Minibinder variants against a flatworm VPS37 C-terminal domain-containing protein

The target is a VPS37 C-terminal domain-containing protein from Platyhelminthes, and the sequence used may be a single domain of it. The site is a mostly helical surface with a short stretch of loop. All structures and binding outcomes here are computational estimates, with no measurement behind them.

Target sequence: MSGNQDDIDDKEQGNIQSSASVLSDISILNIAKALTENDMRVFLLLNIPLTICINNYEEMRTFNQREAAFSQKTLMYWKKLRETVKDDIKIAELEYALRQSDHKELADILVERNRMNLEITRDLLQK

Starting binder, 70 residues: DEDEKELAEAIKSGKPSNAIKIRYLIRKIMLKPLKKLVDENPDDKEIQLAAANSTFGVEDELEAAAKALQ

Predicted structure:
Amino acid sequence: MSGNQDDIDDKEQGNIQSSASVLSDISILNIAKALTENDMRVFLLLNIPLTICINNYEEMRTFNQREAAFSQKTLMYWKKLRETVKDDIKIAELEYALRQSDHKELADILVERNRMNLEITRDLLQK
Amino acid sequence: DEDEKELAEAIKSGKPSNAIKIRYLIRKIMLKPLKKLVDENPDDKEIQLAAANSTFGVEDELEAAAKALQ
Repeated sequence: MSGNQDDIDDKEQGNIQSSASVLSDISILNIAKALTENDMRVFLLLNIPLTICINNYEEMRTFNQREAAFSQKTLMYWKKLRETVKDDIKIAELEYALRQSDHKELADILVERNRMNLEITRDLLQK
Repeated sequence: DEDEKELAEAIKSGKPSNAIKIRYLIRKIMLKPLKKLVDENPDDKEIQLAAANSTFGVEDELEAAAKALQ
């Protein structure tokens, strides 16, 4: 049943997540860098517990990390927390949170790159 | 602003006696934008519910830290 195409199709889709997904580690990092304002608003709308945000923010401040480290770690937690949820649902949740947090352009980029099955790259994040 | 400057100063000093002050300031700073969002969207049930779920227990911790500092 699952043997006629299972090794190639399923494993390729599941194993190339980082190269073909707007939720890849690179995409998350670049989104985090773009969250210069209203980042807590995004995290609230993604239902990330404030305790997690506090822990990541405290770590960033007490170990003198860059501000993107806080947002990157928080979004990576969100992705891990929702690992059993389909990517389409997570992407829709992220789009909504971005649009409601004055990140319309980033949300447009997210949707378009998702349609193309491509990562969000740094060069796409402009003024 | 003032809270951010106070936090930076407390961290820079490195004194163990500042631990409660640091916990207080971080919670105060992190709750501020959430409270603003809630106040700006009084009729948005999704925002109200998300804020309640996200902040569960944190406001009590903030109050406790504030009392300990007095």

Each round makes several substitutions in the parent, meaning the best binder so far, and is judged against it.

Round 1, L31V+L37D+A51F, is predicted to impair binding. Binder Leu37 lies against target Arg41 and Leu44, whereas Asp37 keeps only Arg41, through a salt bridge. The new Phe51 hardly reaches target Leu44, so poorer cover of that leucine may outweigh the added charge pair.

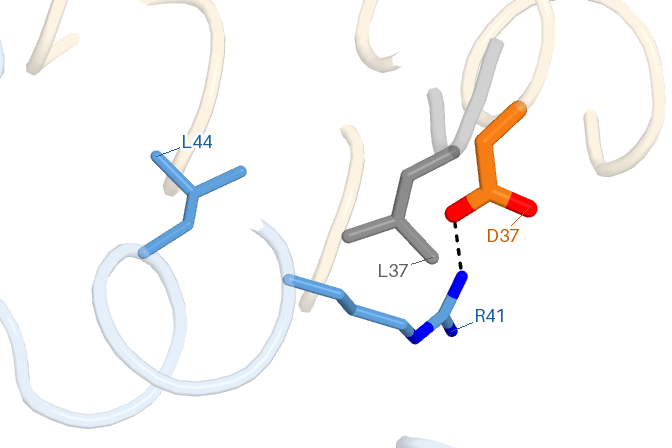
L37D beside target Arg41 and Leu44, with the old side chain gray, the new one orange and target residues blue. Throughout, dashed lines are the polar contacts of just the one model drawn; the text goes by what most predictions agree on, which may be fewer bonds.

Round 2, R27P+M30E+E40R, is strongly disfavored by the calculation, which finds no reliable bound arrangement. The parent's Met30 sits among target Met40, Cys53, Ile54, Tyr57 and Phe70. A charge is probably costly in that nonpolar pocket, and proline may distort the binder's second helix.

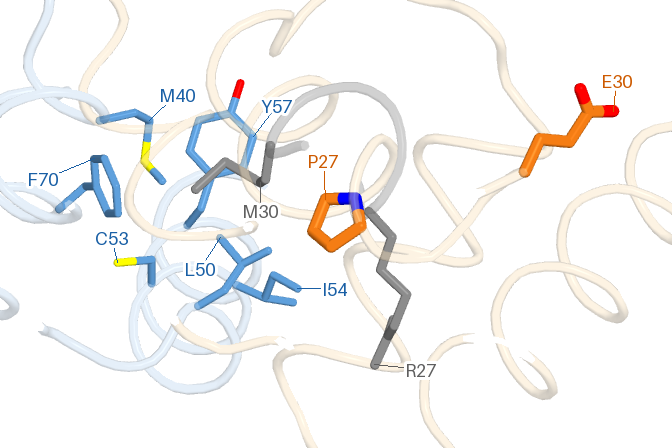
M30E and R27P overlaid on the parent's pose, with target Met40, Cys53, Ile54, Tyr57 and Phe70.

Round 3, R27Y+M30L, is predicted to stabilize the complex greatly and becomes the parent. Binder Tyr27 covers target Leu50 as well as Ile54, while Leu30 trades target Phe70 for Leu50. Binder Arg23 also gains a hydrogen bond to target Asn55 and a salt bridge with Glu58. An aromatic ring plausibly suits the nonpolar patch better than arginine, though neither substitution is tested alone.

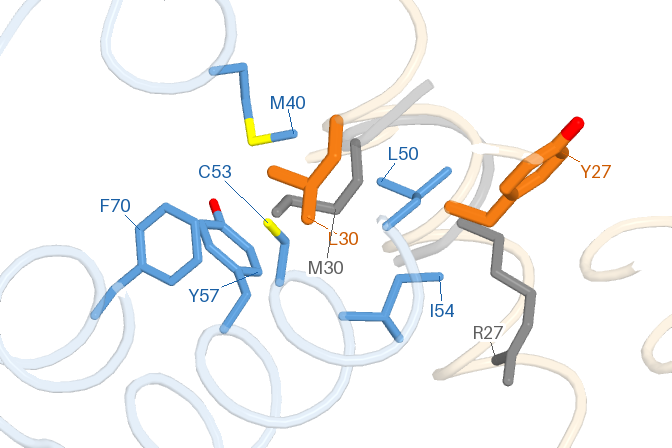
M30L and R27Y with target Met40, Leu50, Ile54, Tyr57 and Phe70.

In round 4, L30I+A50L+T55V underperforms in silico. Binder Ile30 keeps the same neighbors, and the leucine at binder position 50 reaches beyond target Leu44 to Leu45 and Asn47. However, binder Leu34 leaves target Met40 and binder Ala51 leaves Leu44, suggesting that the new shapes disturb nearby packing.

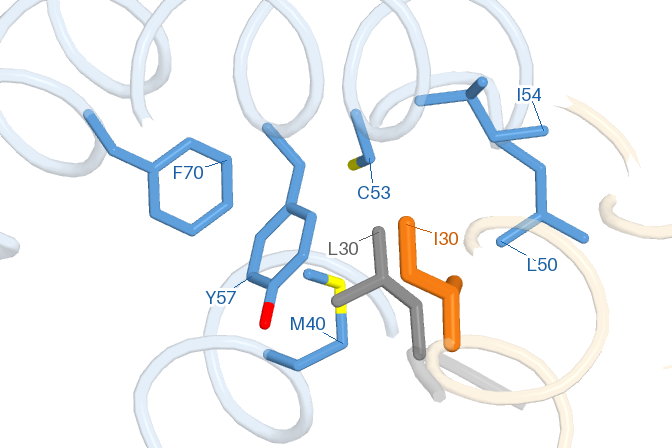
L30I with target Met40, Leu50, Cys53, Ile54 and Tyr57.

Round 5, I26S+L30M+F56K, is less likely to bind, by the model. Binder Ile26 spans target Ile54, Tyr57 and Glu58, but the smaller serine keeps only Tyr57. Binder Met30 regains target Phe70, while both it and Tyr27 lose target Leu50. Binder position 56 has no lasting contact before or after.

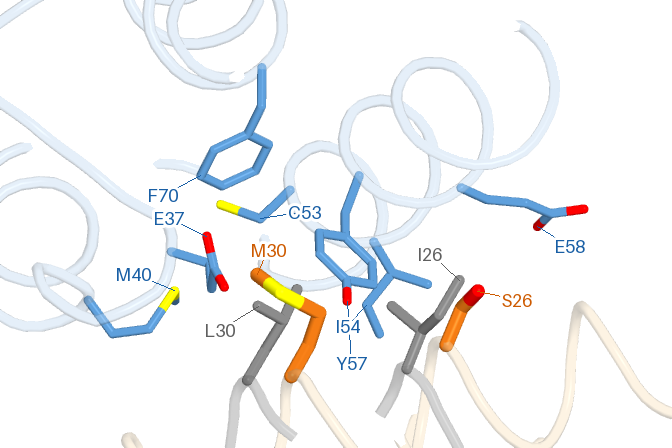
L30M and I26S with target Cys53, Ile54, Tyr57, Glu58 and Phe70.

Round 6, R23Y+S54A+V58I, is predicted to destabilize the complex severely, and the binder cannot be placed with confidence. Tyrosine cannot reproduce the salt bridge from binder Arg23 to target Glu58, and alanine lacks the hydroxyl that binder Ser54 offers to the backbone of target Leu50. Either loss could contribute.

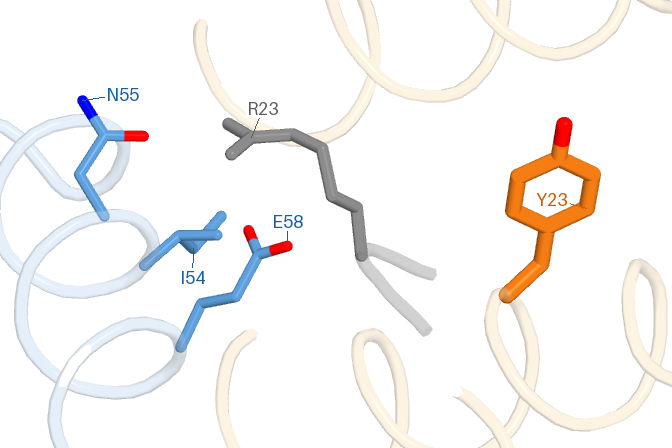
R23Y overlaid on the parent's pose, with target Ile54, Asn55 and Glu58.

Round 7, I26S+L30M+L34V, is favored by the calculation and is carried forward. Binder Val34 meets target Leu44 and Leu50, where leucine met Met40 and Leu44. Binder Met30 reaches both target Met40 and Phe70, while Ser26 only grazes the surface. Round 5 shares I26S+L30M, so the difference lies in adding L34V, omitting F56K, or both.

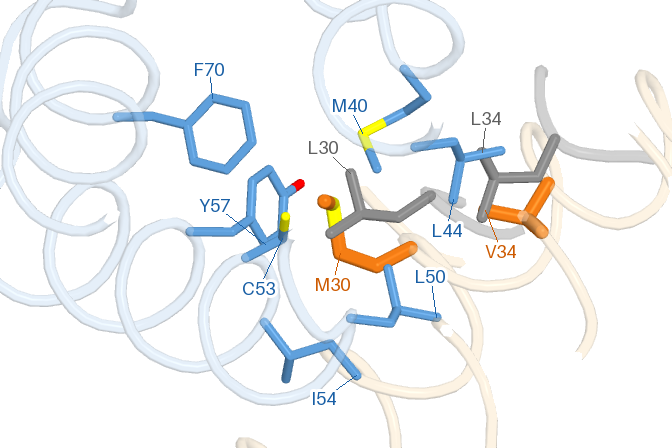
L30M and L34V with target Met40, Leu44, Leu50 and Phe70.

With E4Q+I22Y+S54H, round 8 is much less likely to bind, by the model, and yields no dependable complex. The parent's Ser54 hydrogen bonds to the target backbone at Ile48 and Leu50. Histidine may be too bulky there, although the tyrosine replacing binder Ile22 against target Glu58 could also interfere.

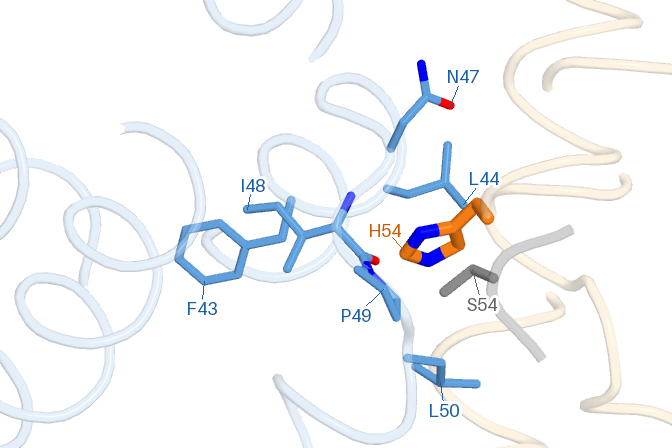
S54H with target Asn47, Ile48, Pro49 and Leu50.

Round 9, L7Y+V34Y, is predicted to destabilize the complex. Binder Tyr7 retains target Tyr57 and Arg61, and Tyr34 adds target Met40, but binder Ile11 and Ile47 lose target Thr62 and Arg41, respectively. The larger rings may gain local contact at the expense of fit elsewhere.

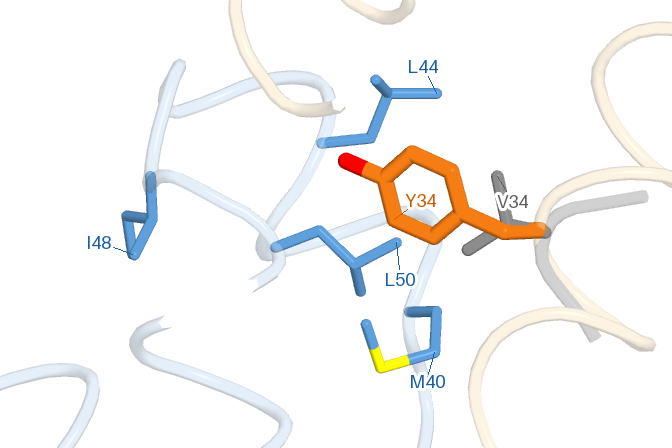
V34Y with target Met40, Leu44, Ile48 and Leu50.

In round 10, L37W+T55V underperforms by a wide margin in silico. Binder Trp37 stays on target Arg41 but exchanges Met40 for Leu45, and Val55 has no steady partner. Binder Leu7 and Ile29 both come off target Tyr57, so the bulky indole may be shifting the interface.

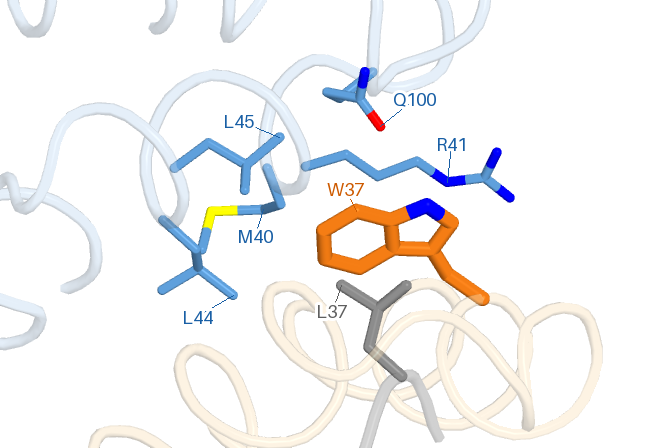
L37W with target Met40, Arg41, Leu44 and Leu45.

Round 11, E46Y+I47A+V58N, is predicted to impair binding sharply. Binder Tyr46 hydrogen bonds to the backbone of target Leu45, replacing the glutamate's bond to Tyr96. Binder Ala47 loses target Arg41, and Asn58 swaps packing against target Leu50 for a hydrogen bond to Thr51. Binder Met30 also loses target Cys53 and Phe70. The new polar contacts apparently fail to repay the lost packing.

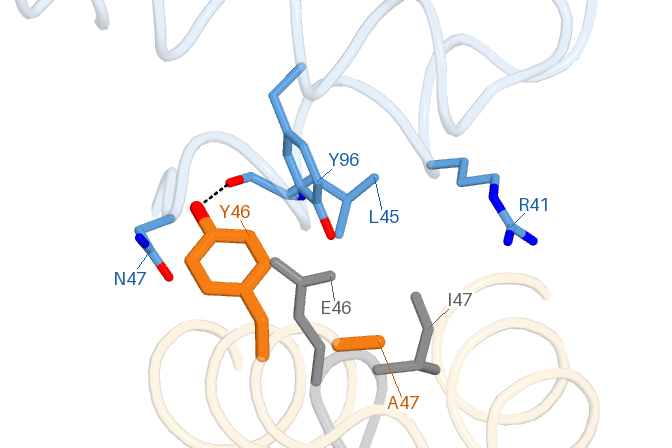
E46Y and I47A with target Arg41, Leu45, Asn47 and Tyr96.

Round 12, E4Q+Y27L+N41Y, leaves predicted binding about the same, and the parent stays. Binder Gln4 hydrogen bonds to target Glu37, Tyr57 and Arg61, and binder Tyr41 to target Arg41, without net benefit. The new Leu27 still covers target Ile54, hinting that this contact need not be aromatic.

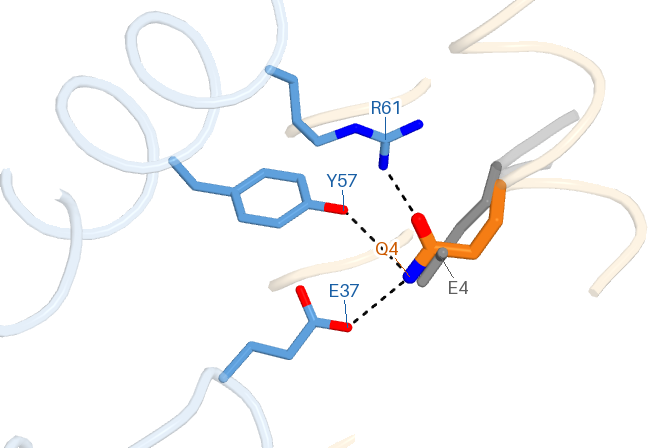
E4Q with target Glu37, Tyr57 and Arg61.

Round 13, E4V+V34I+L37G, is heavily disfavored by the calculation, leaving the binder's placement uncertain. Glycine removes the side chain that binder Leu37 lays against target Met40 and Arg41, and it tends to loosen helices. That is a plausible cause, though the other substitutions may share in it.

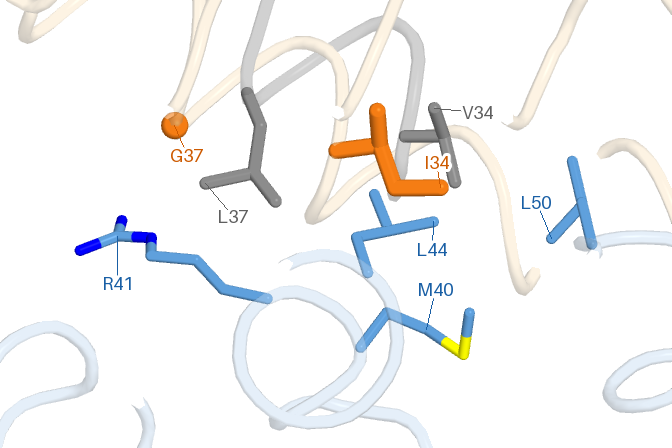
V34I and L37G with target Met40, Arg41, Leu44 and Leu50.

In round 14, I22V+N41E+A51V is less likely to bind, by the model. Binder Val22 still meets target Glu58, and binder Glu41 gains a salt bridge with target Arg41. The side chain of binder Ser54, however, loses its hydrogen bond to the backbone of target Leu50, as it does in round 1, and this may matter more.

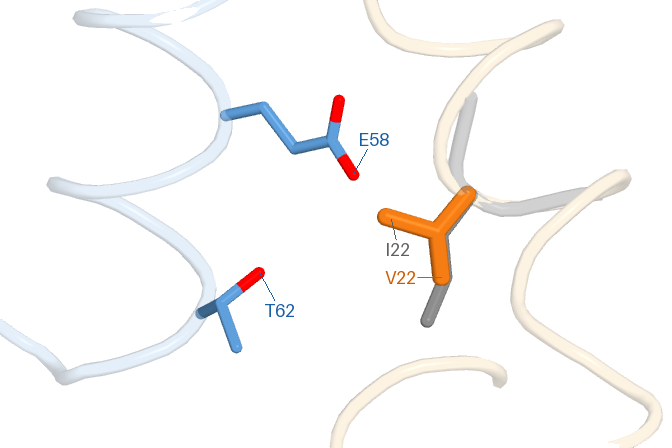
I22V with target Glu58 and Thr62.

Round 15, I22K+L37Q+A51Y, is predicted to destabilize the complex greatly. Binder Lys22 only brushes target Glu58 despite their opposite charges. Binder Gln37 loses target Met40 and scarcely reaches Arg41, and Tyr51 finds no lasting partner. Giving up nonpolar packing at binder positions 22 and 37 is a likely cost.

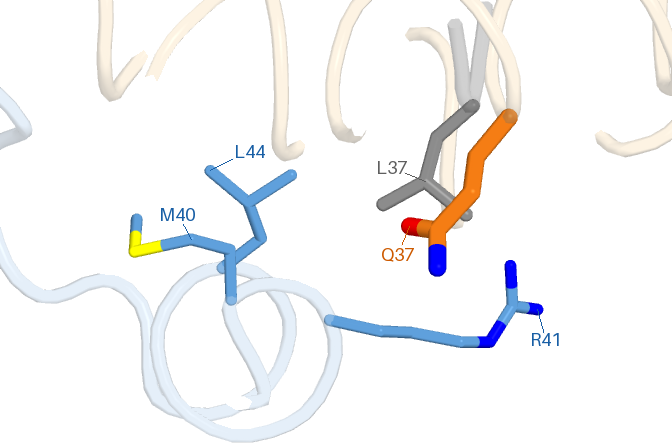
L37Q with target Met40, Arg41 and Leu44.

Round 16, A50I+A51F+S54V, underperforms badly in silico. Binder Val54 keeps the backbone-to-backbone bond with target Leu50 and rests against Leu44, Asn47 and Ile48, but has no hydroxyl to offer the target backbone. Binder Ile50 shifts from target Leu44 to Leu45, and Phe51 makes no steady contact. Nonpolar bulk seems a poor substitute for these small residues.

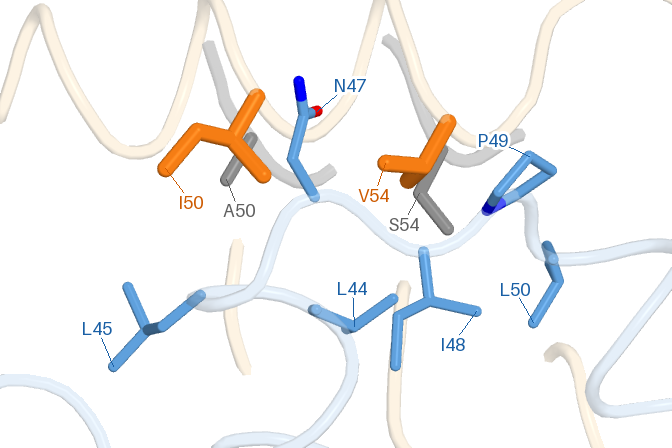
S54V and A50I with target Leu44, Leu45, Asn47, Ile48 and Leu50.

Round 17, S26V+I47L, is roughly neutral in the calculation and is not kept. Binder Val26 sits more fully against target Ile54, Tyr57 and Glu58, and Leu47 preserves the contact with target Arg41. Binder Leu7 loses target Tyr57, which may offset any gain.

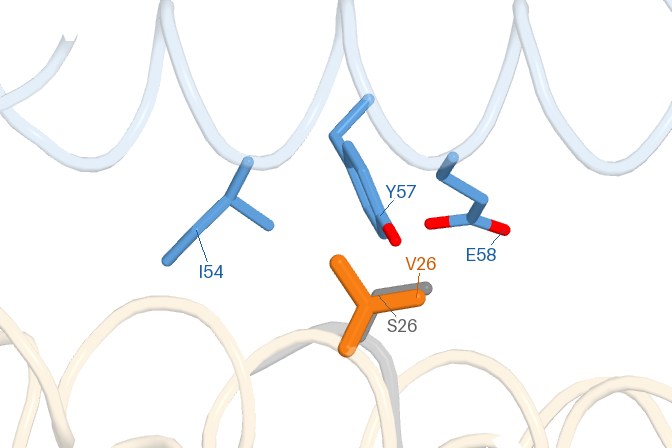
S26V with target Ile54, Tyr57 and Glu58.

Round 18, D39K+L49E+A65L, is predicted to improve binding and becomes the parent. None of these binder positions touches the target consistently, before or after, so the contacts do not explain the result. An effect on the binder's own fold or surface charge is possible.

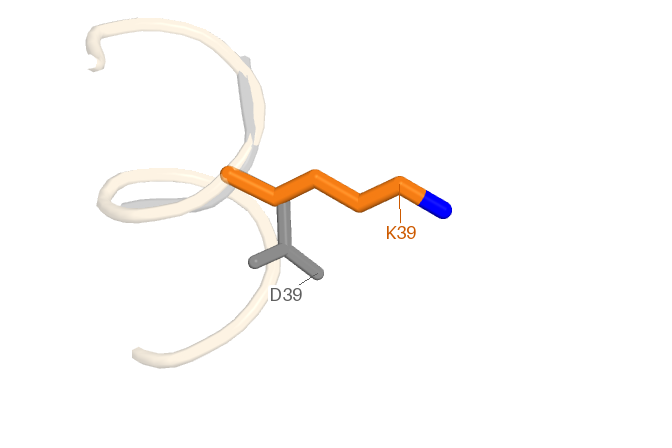
D39K, with no target residue close enough to be drawn.

Round 19, E4M+R23Y+V34L, is strongly disfavored by the calculation, with no trustworthy bound structure. As in round 6, the binder gives up Arg23, its link to target Asn55 and Glu58. Earlier parents tolerate Leu34, and their successor's Glu4 makes only glancing contact, so R23Y is the likeliest cause, though it is never isolated.

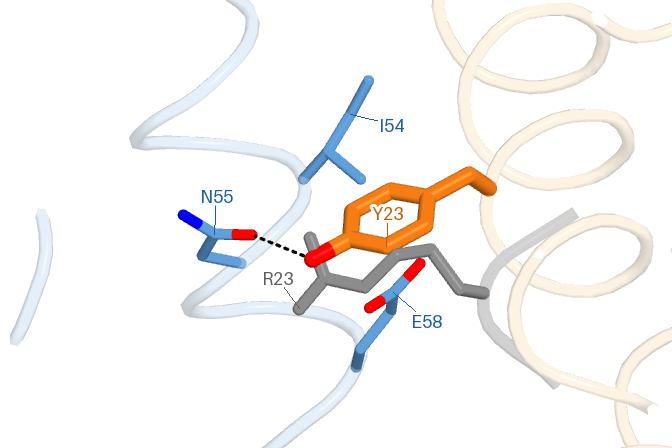
R23Y with target Ile54, Asn55 and Glu58.

The best design overall comes from round 18 and differs from the start by I26S+R27Y+L34V+D39K+L49E+A65L. It far outperforms the start in silico, and its interface is predicted with confidence.

Final binder: DEDEKELAEAIKSGKPSNAIKIRYLSYKIMLKPVKKLVKENPDDKEIQEAAANSTFGVEDELEALAKALQ

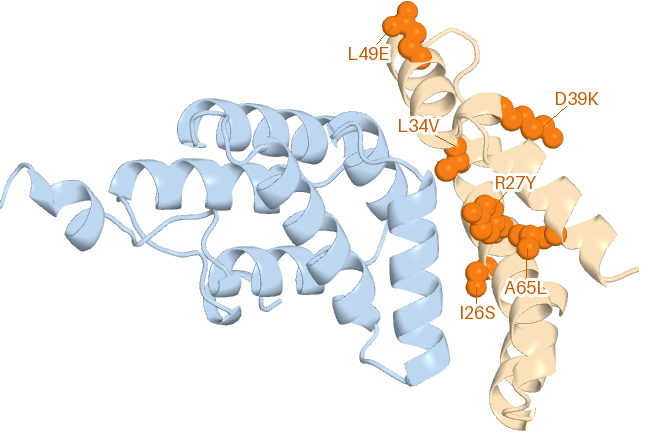
The whole final complex, with the target pale blue, the binder pale orange and side chains that differ from the start as orange spheres.

The predictions favor a nonpolar face on the binder's second helix. Met30 fills the pocket formed by target Met40, Cys53, Ile54, Tyr57 and Phe70, and leucine also serves there. Around it, binder Tyr27, or perhaps leucine, covers target Ile54, a compact Val34 meets target Leu44 and Leu50, and Leu37 lies along target Arg41. Binder Leu7, Ile11, Ile22, Ile47 and Val58 extend the packing outward.

The favored polar contacts are specific: binder Arg23 with target Asn55 and Glu58, and the small hydroxyl side chain of binder Ser54 with the target backbone at Ile48 and Leu50. The best design also keeps binder Glu46 bonded to target Tyr96.

Since substitutions always come in groups, the cautions are inferences. Every variant that replaces binder Arg23, Leu37 or Ser54, or enlarges binder Ala50 or Ala51, is disfavored. The predictions also argue against a charge at binder position 30, proline or glycine along the second helix's contact face, and trading existing packing for extra salt bridges or hydrogen bonds.